The target is the hemerythrin HHE cation binding domain protein from Alphaproteobacteria.

Target sequence: MTVTLIDETKRPKAPPIPGATEEHRQRGRHLAAMHRIHMRELDRVRSLIIQIETGNAAPTALGAAVDQLQMTQNYKAFGTLCGHECRALTWHHTSEDNDIFPILRANGTYGLRAVLDQLAAEHKIVHELLENLWEKAQAIHANPGPETLAPLRKTFDTLDAVIRSHFGYEETQLEEALGFYNAL

Starting minibinder sequence: MSEKEKEFFKLAREIFKKFLKAYDKTSDDDDEKFDKAVEKFMKNMRLLYEEFKRNNNSFSELLEKLR

The predicted pose of the binder on its target:
């Protein structure tokens, strides 16, 4: 399956590491635990999008002023949560690029390095989406409303699809190496 | 990478290691304990980001608190 900005069919695969054990692979699965944190936060962001969209669909006349205050607060909460997660994902990928991947590059084969090159390239795509999303999160916080939500929603949907594909590829390809080379 | 950035990543790794210790103690079916571990991780990361943005010496106090 091809995600909008990533061609999944062209991704290299890491070769098995001779001597790697199930204990090594279990240790490498700590990466998936970190990814679960980010997936839960992205799910929270999507839940806020749904709340905003549902609230806009059916205001009552009596409740309109109260509903509008709550909707403004919902837009600002969305911007705040989205901004925090942009920062957290930036830390995650910066840590990989500057700390984890160099350990793997120093110890691994050409096949593993090809996977790391692909993952680093995907990090650049994700970084651009995170910068874009951060700017739009600031915009919705400053001017809450559907006109700031629509472009943010489009960027968020793209990021969500890209990051889920990226995490899956990273988890399946780096699990053994992360444990074997003790990079986590 | 600047010295402050090195301290940031060092602290982030310590926060992550604390999360992993809590995660390793949870069963696959214990969503409440997992949620609490995630909440603590996210709280500590937000504190770290706020101290990093302030670009001041309070960073050292956060490091000692997390050790």
């Amino acid at each position: 399956m091809t995600v909008t900005l990533i061609d999944e069919t062209k991704r290299p695969k890491a070769p098995p590491i001779p001597g790697a054990t199930e204990e090594h692979r279990q240790r490498g699965r700590h990466l998936a635990a970190m990814h679960r944190i980010h997936m839960r936060e992205l799910d929270r962001v999507r839940s806020l999008i749904i709340q905003i969209e549902t609230g806009n669909a059916a205001p009552t006349a009596l409740g309109a002023a109260v509903d509008q205050l709550q909707m403004t607060q919902n837009y600002k909460a969305f911007g705040t949560l989205c901004g925090h997660e942009c920062r957290a994902l930036t830390w995650h990928h910066t840590s990989e690029d500057n700390d984890i991947f160099p350990i793997l590059r120093a110890n691994g084969t050409y096949g593993l390095r090809a996977v790391l090159d692909q993952l680093a390239a995907e990090h650049k795509i994700v970084h651009e989406l995170l910068e874009n999303l951060w700017e739009k999160a600031q915009a919705i916080h400053a001017n809450p409303g559907p006109e700031t939500l629509a472009p943010l929603r489009k960027t968020f949907d793209t990021l969500d699809a890209v990051i889920r594909s990226h995490f899956g590829y990273e988890e399946t390809q780096l699990e053994e190496a992360l444990g074997f080379y003790n990079a986590l | 990478m600047s010295e402050k950035e090195k301290e940031f990543f060092k602290l982030a790794r310590e926060i992550f290691k604390k999360f992993l210790k809590a995660y390793d103690k949870t069963s696959d079916d214990d969503d409440e304990k997992f949620d609490k571990a995630v909440e603590k991780f996210m709280k500590n990361m937000r504190l770290l980001y706020e101290e990093f943005k302030r670009n001041n010496n309070s960073f050292s106090e956060l490091l000692e608190k997390l050790r």

All structures and binding effects here are computed estimates that await experimental confirmation.

## Round 1

Benchmarked against the starting design, the variant changing phenylalanine 9 to leucine (helix 1) and phenylalanine 34 to aspartate (helix 2) ranks lower for predicted binding. Neither binder can be placed reliably on the target, so contacts offer no explanation. The start remains the working design.

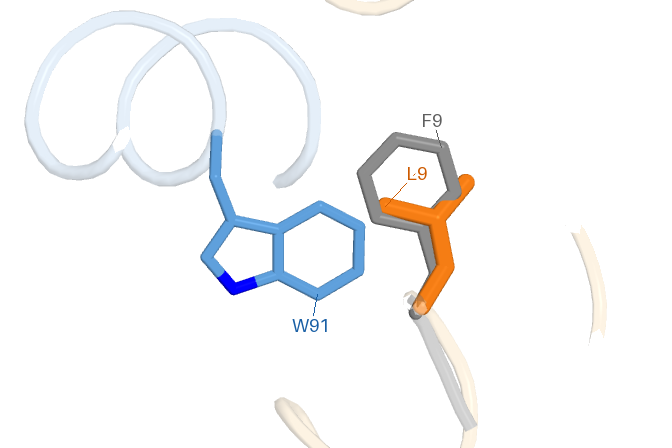
Phenylalanine 9 to leucine near target Trp91, with the old binder overlaid on the new pose; old side chains are gray, new ones orange and target residues blue. In every panel, a dashed line is a polar contact in that particular model; some don't hold up in repeat predictions, and the text doesn't count them.

## Round 2

The replacement is phenylalanine 16 to glutamine, in helix 1, and predicted affinity improves. The binder now adopts a defined pose, with Gln16 against target Met34. A slimmer, flexible polar side chain may fit here more easily than a ring. This becomes the working design.

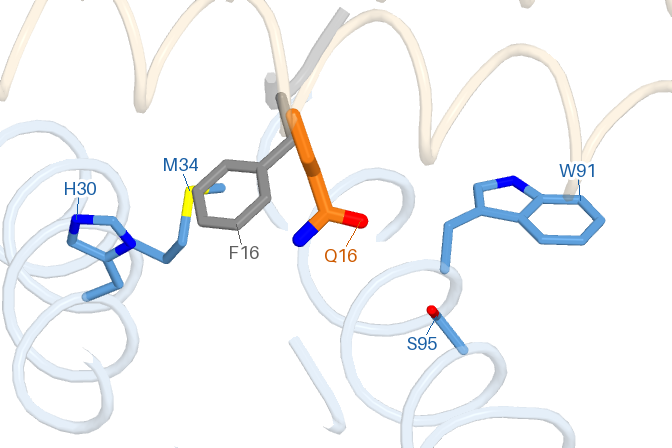
Phenylalanine 16 to glutamine, with target His30, Met34, Trp91 and Ser95.

## Round 3

Compared with the working design, the binder changing phenylalanine 41 to tryptophan, in helix 2, shows a loss of predicted affinity. Phe41 touches target Met34 and Ile37, whereas Trp41 retains only Ile37, suggesting that the larger ring fits this hydrophobic patch poorly. The variant is dropped, despite a new salt bridge from binder Arg13 to target Asp99 and a hydrogen bond from binder Tyr49 to the target's Arg87 backbone.

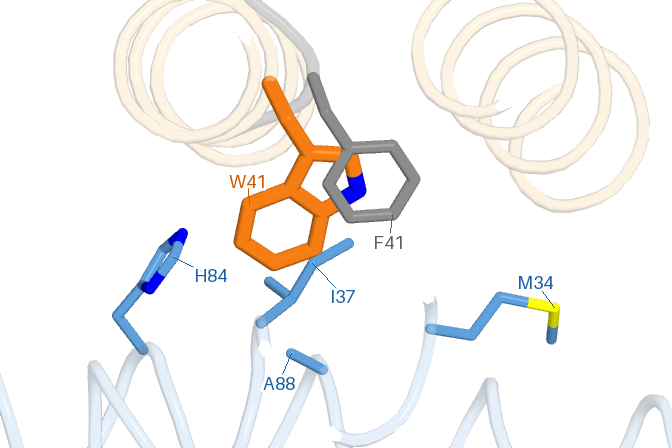
Phenylalanine 41 to tryptophan, with target Met34, Ile37, His84 and Ala88.

## Round 4

For phenylalanine 9 to methionine (helix 1) with glutamate 39 to aspartate (helix 2), the model predicts greatly improved binding. Met9 keeps the ring's contacts with target Trp91 and Thr94 but loses Ser95. Asp39 forms a salt bridge with target Arg40, where the longer glutamate had no stable partner.

The pose shifts: binder Met42 meets target Ala88, binder Met45 meets Trp91, and the backbone of binder Asp35 hydrogen-bonds to Arg40. Better seating of helix 2 may explain the gain, although neither replacement is tested alone. Both are kept.

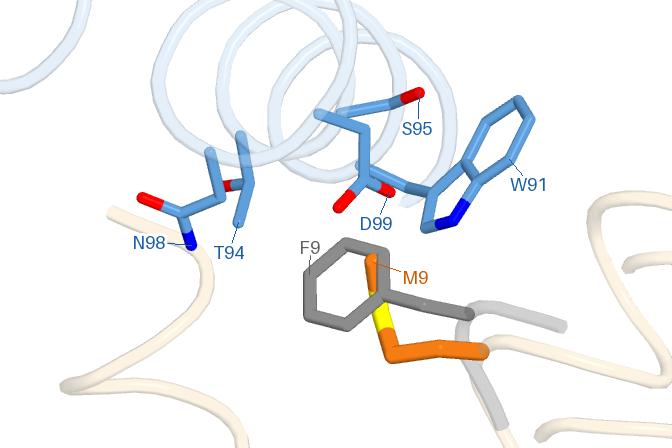
Phenylalanine 9 to methionine, with target Trp91, Thr94, Ser95, Asn98 and Asp99.

## Round 5

Against the working design, the variant changing phenylalanine 19 to valine (helix 1) and arginine 67 to tyrosine (the terminal loop) ranks far lower for predicted binding. Phe19 had covered target Ala33, Met34 and Ile37, and Arg67 had touched target His127. The pose becomes uncertain, possibly because valine is too short to span that nonpolar patch. Neither replacement is kept.

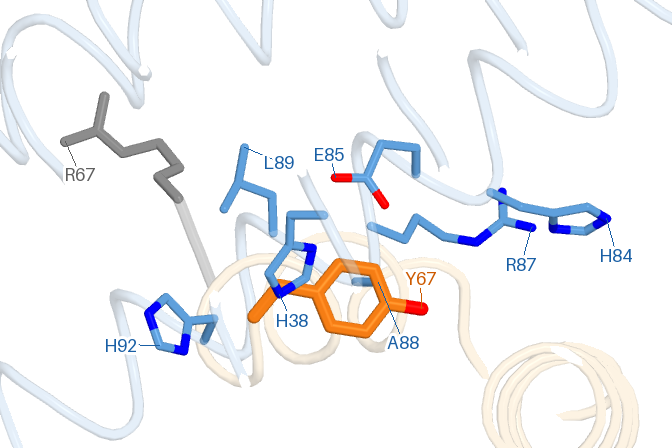
Arginine 67 to tyrosine, overlaid on the earlier pose, with target residues including His84, Arg87 and His92.

## Round 6

Phenylalanine 19 to valine is paired with aspartate 24 to methionine, both in helix 1, and predicted affinity worsens sharply. Again no reliable pose emerges. Methionine cannot reproduce the hydrogen bond from Asp24 to target His30. Val19, shared with round 5, is a likely contributor, though never isolated. The working design stands.

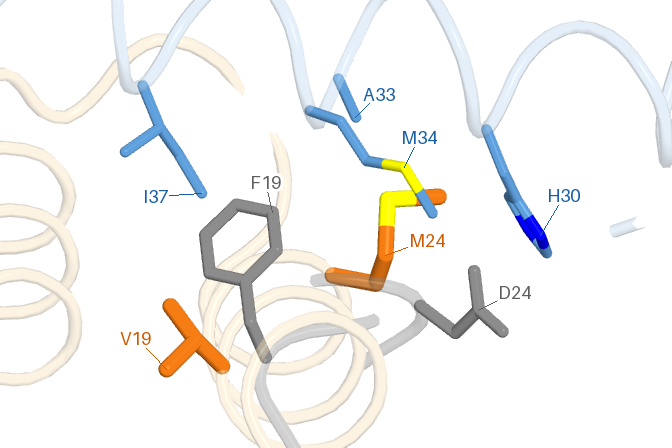
Phenylalanine 19 to valine and aspartate 24 to methionine, with target His30, Ala33, Met34 and Ile37.

## Round 7

Relative to the working design, the binder changing phenylalanine 8 to leucine (helix 1) and tyrosine 49 to arginine (helix 2) shows a large loss of predicted affinity. Phe8 had rested against target Trp91, and Tyr49 against target Arg87, hydrogen-bonding to its backbone. Neither new residue holds a lasting contact; leucine offers less flat surface, and arginine may be repelled by Arg87.

Binder Met42 also loses target Ile37 and Ala88, and Met45 loses Trp91, although binder Tyr23 gains target His30. The pair is discarded.

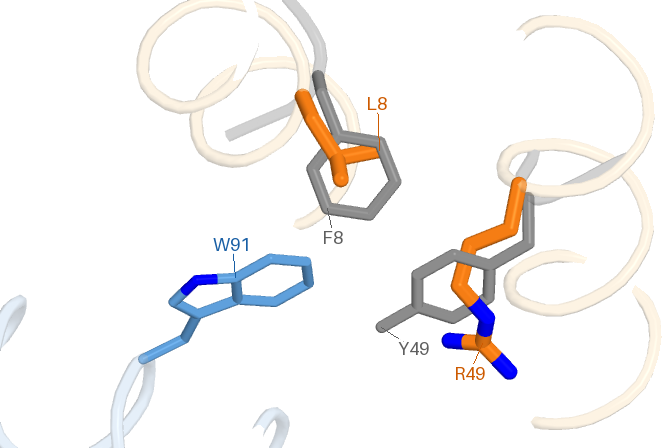
Phenylalanine 8 to leucine and tyrosine 49 to arginine, with the old binder overlaid on the new pose and target Trp91 drawn.

## Round 8

For alanine 12 to glycine (helix 1) with arginine 46 to alanine (helix 2), the model predicts improved binding. Gly12 only grazes target Trp91, which Ala12 had contacted, while binder Arg13 now lies against that ring. Ala46 preserves the arginine's contact with target His84. Trimming side chains may let the helices settle more favorably, but the contributions cannot be separated. Both enter the working design.

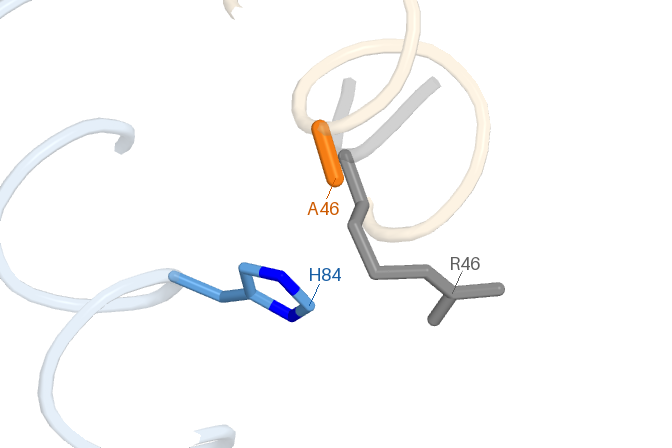
Arginine 46 to alanine, with target His84.

## Round 9

Measured against the working design in the model, the variant changing lysine 10 to glutamate, in helix 1, ranks about equally for binding. Neither residue engages the target consistently. Binder Arg67 gains a hydrogen bond to target His127, perhaps offset by binder Glu64 approaching the similarly charged target Glu131. Lys10 stays.

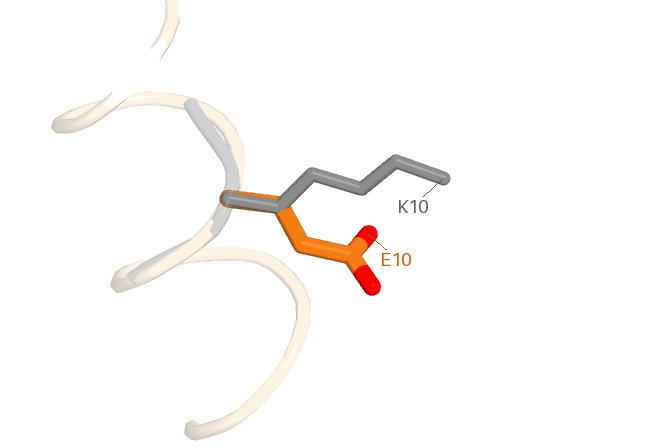
Lysine 10 to glutamate, with no target residue close enough to draw.

## Round 10

The replacements are phenylalanine 8 to tyrosine (helix 1), valine 38 to alanine (helix 2) and lysine 65 to glutamate (helix 3), and predicted affinity improves. Tyr8 preserves the aromatic contact with target Trp91. Ala38 keeps target Ile37 but relinquishes Arg40, and position 65 has no stable partner before or after. Binder Asp31 gains a salt bridge with target Arg36, which may contribute. No single replacement can be credited, and all three are kept.

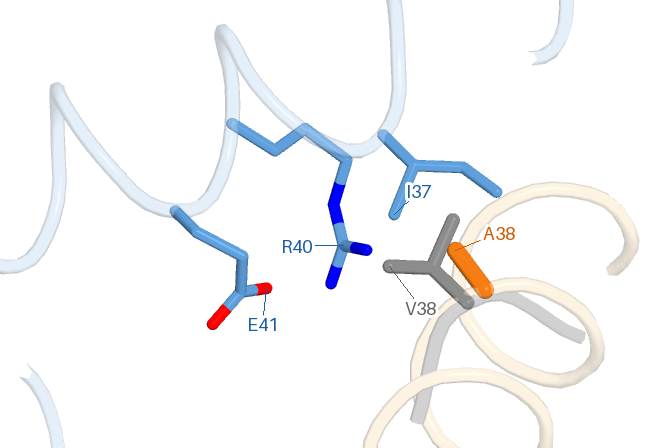
Valine 38 to alanine, with target Ile37, Arg40 and Glu41.

## Round 11

Compared with the working design, the binder changing glutamate 32 to aspartate, in helix 2, shows essentially no change in predicted affinity. The charge is conserved, and neither side chain holds onto the target. Glu32 stays.

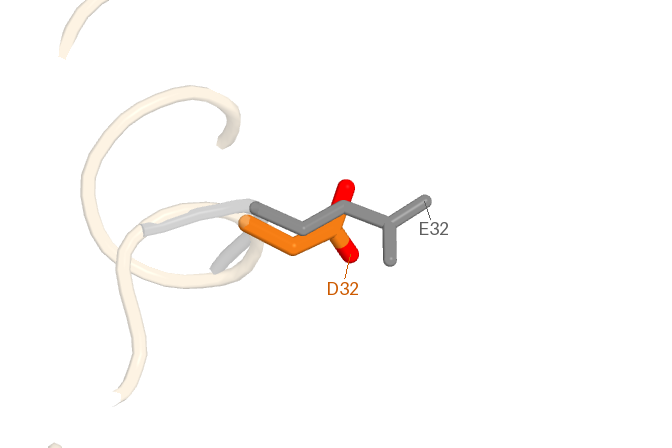
Glutamate 32 to aspartate, with no target residue close enough to draw.

## Round 12

For glutamine 16 to tyrosine and phenylalanine 19 to methionine (helix 1), with aspartate 31 to lysine (helix 2), the model predicts severely impaired binding. The pose is no longer well defined, and any of the three could be responsible. Tyr16 restores a bulky ring where glutamine touched target Met34 and Trp91. Met19 removes the ring over Ala33, Met34 and Ile37, and Lys31 reverses the charge that paired with target Arg36. None is kept.

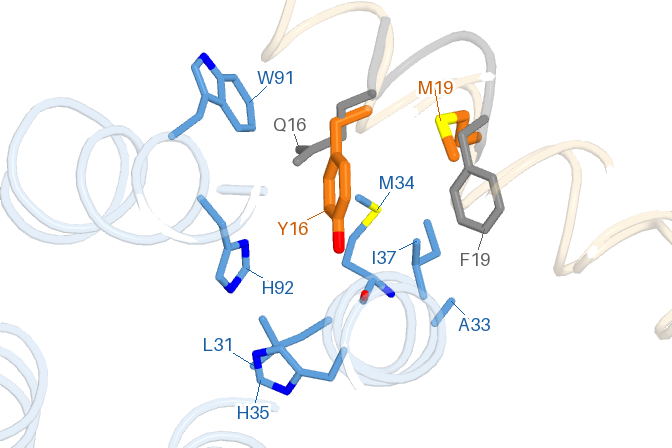
Glutamine 16 to tyrosine and phenylalanine 19 to methionine, overlaid on the earlier pose, with target residues including Ala33, Met34, Ile37 and Trp91.

## Round 13

Benchmarked against the working design, the variant changing phenylalanine 52 to histidine, in helix 2, ranks about equally for predicted binding. Neither ring makes a persistent target contact, which probably explains the tolerance for added polarity. Phe52 stays.

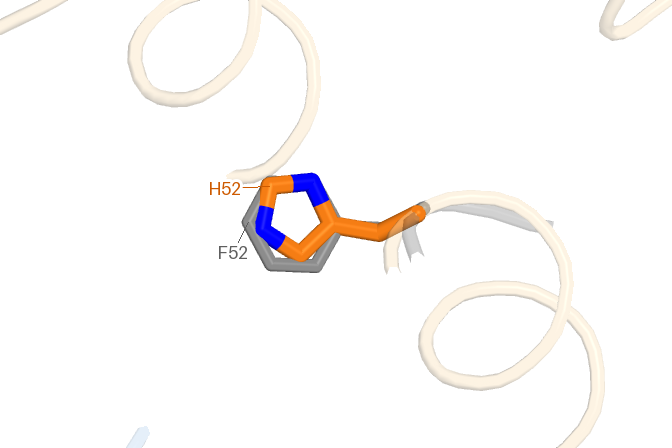
Phenylalanine 52 to histidine, with no target residue close enough to draw.

## Round 14

The replacements are glycine 12 to tyrosine (helix 1) and methionine 42 to arginine (helix 2), and predicted affinity worsens. Tyr12 reaches target Trp91, His92 and Ser95, but binder Arg13 and Gln16 lose Trp91, suggesting crowding. Arg42 forms a salt bridge with target Glu41, yet approaches the positive Arg44 and abandons methionine's contacts with Ile37, His84 and Ala88.

Binder Ala38 also loses Ile37. New contacts from binder Met45, Leu48 and Tyr49 apparently do not compensate, and the variant is dropped.

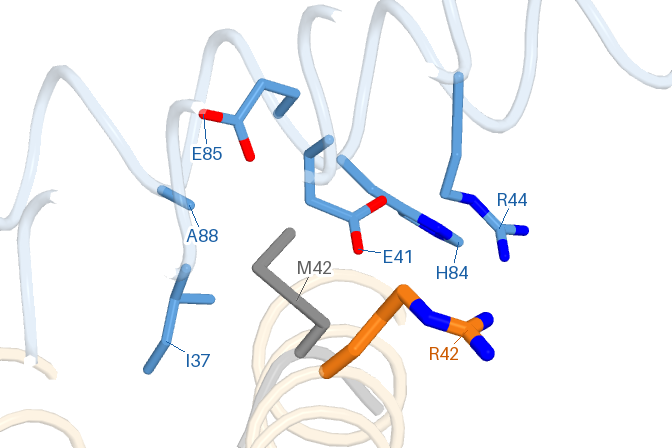
Methionine 42 to arginine, with target Ile37, Glu41, Arg44, His84, Glu85 and Ala88.

## Round 15

Relative to the working design, the binder changing arginine 13 to lysine (helix 1) and lysine 53 to aspartate (helix 2) shows little change in predicted affinity. Lys13 only brushes target Trp91 and Asp99, so the arginine's fuller contact with Trp91 seems dispensable. Position 53 has no regular target partner either way. The working design is unchanged.

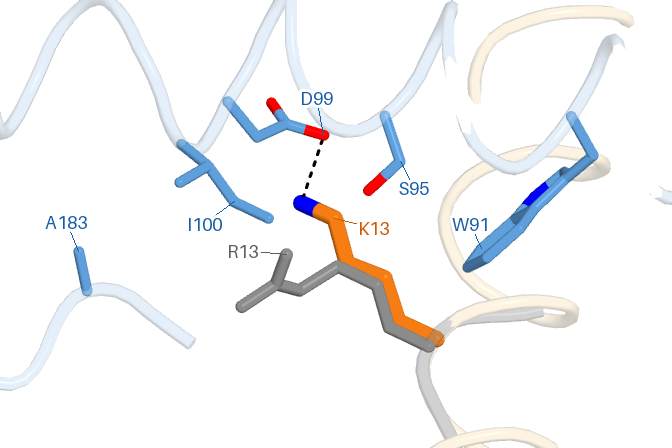
Arginine 13 to lysine, with target Trp91, Ser95, Asp99, Ile100 and Ala183.

## What the predictions favor

The best design comes from round 10 and retains the replacements of rounds 2, 4 and 8. Its modelled interface is confident, and its predicted binding is far better than the start's.

Final sequence: MSEKEKEYMKLGREIQKKFLKAYDKTSDDDDEKFDKAADKFMKNMALLYEEFKRNNNSFSELLEELR

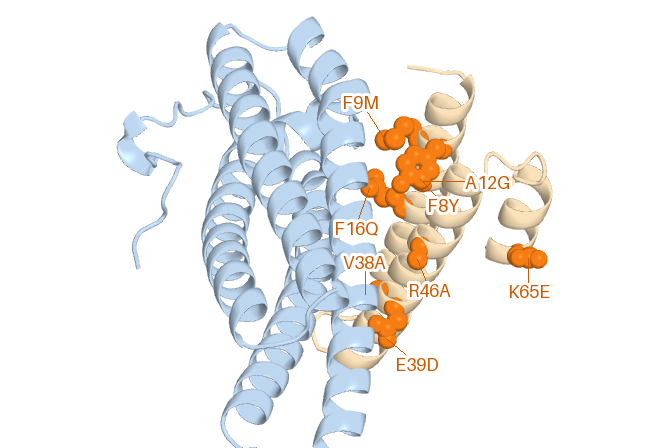
The final complex, with the target pale blue, the binder pale orange and side chains that differ from the start as orange spheres.

The predictions favor covering two hydrophobic regions on the target's helices. Around Trp91, the binder supplies an aromatic ring at 8 and flexible methionines at 9 and 45. Across Ala33, Met34 and Ile37, it uses phenylalanines at 19 and 41. Binder Gln16 spans the two regions, Met42 reaches from Ile37 to Ala88, and small residues at 12, 38 and 46 appear to suit the fit.

Polar contacts complete the interface. Binder aspartates 31, 35 and 39 pair with the target's Arg36, Arg40 and Arg44 cluster, Asp24 hydrogen-bonds to target His30, and Tyr49 lies against target Arg87.

The predictions disfavor an aromatic ring at binder position 16 and tryptophan at 41. On less direct evidence from combined replacements, they also argue against bulk at 12, losing the ring at 8 or 19, and positive charge at 31, 42 or 49, near the target's arginines.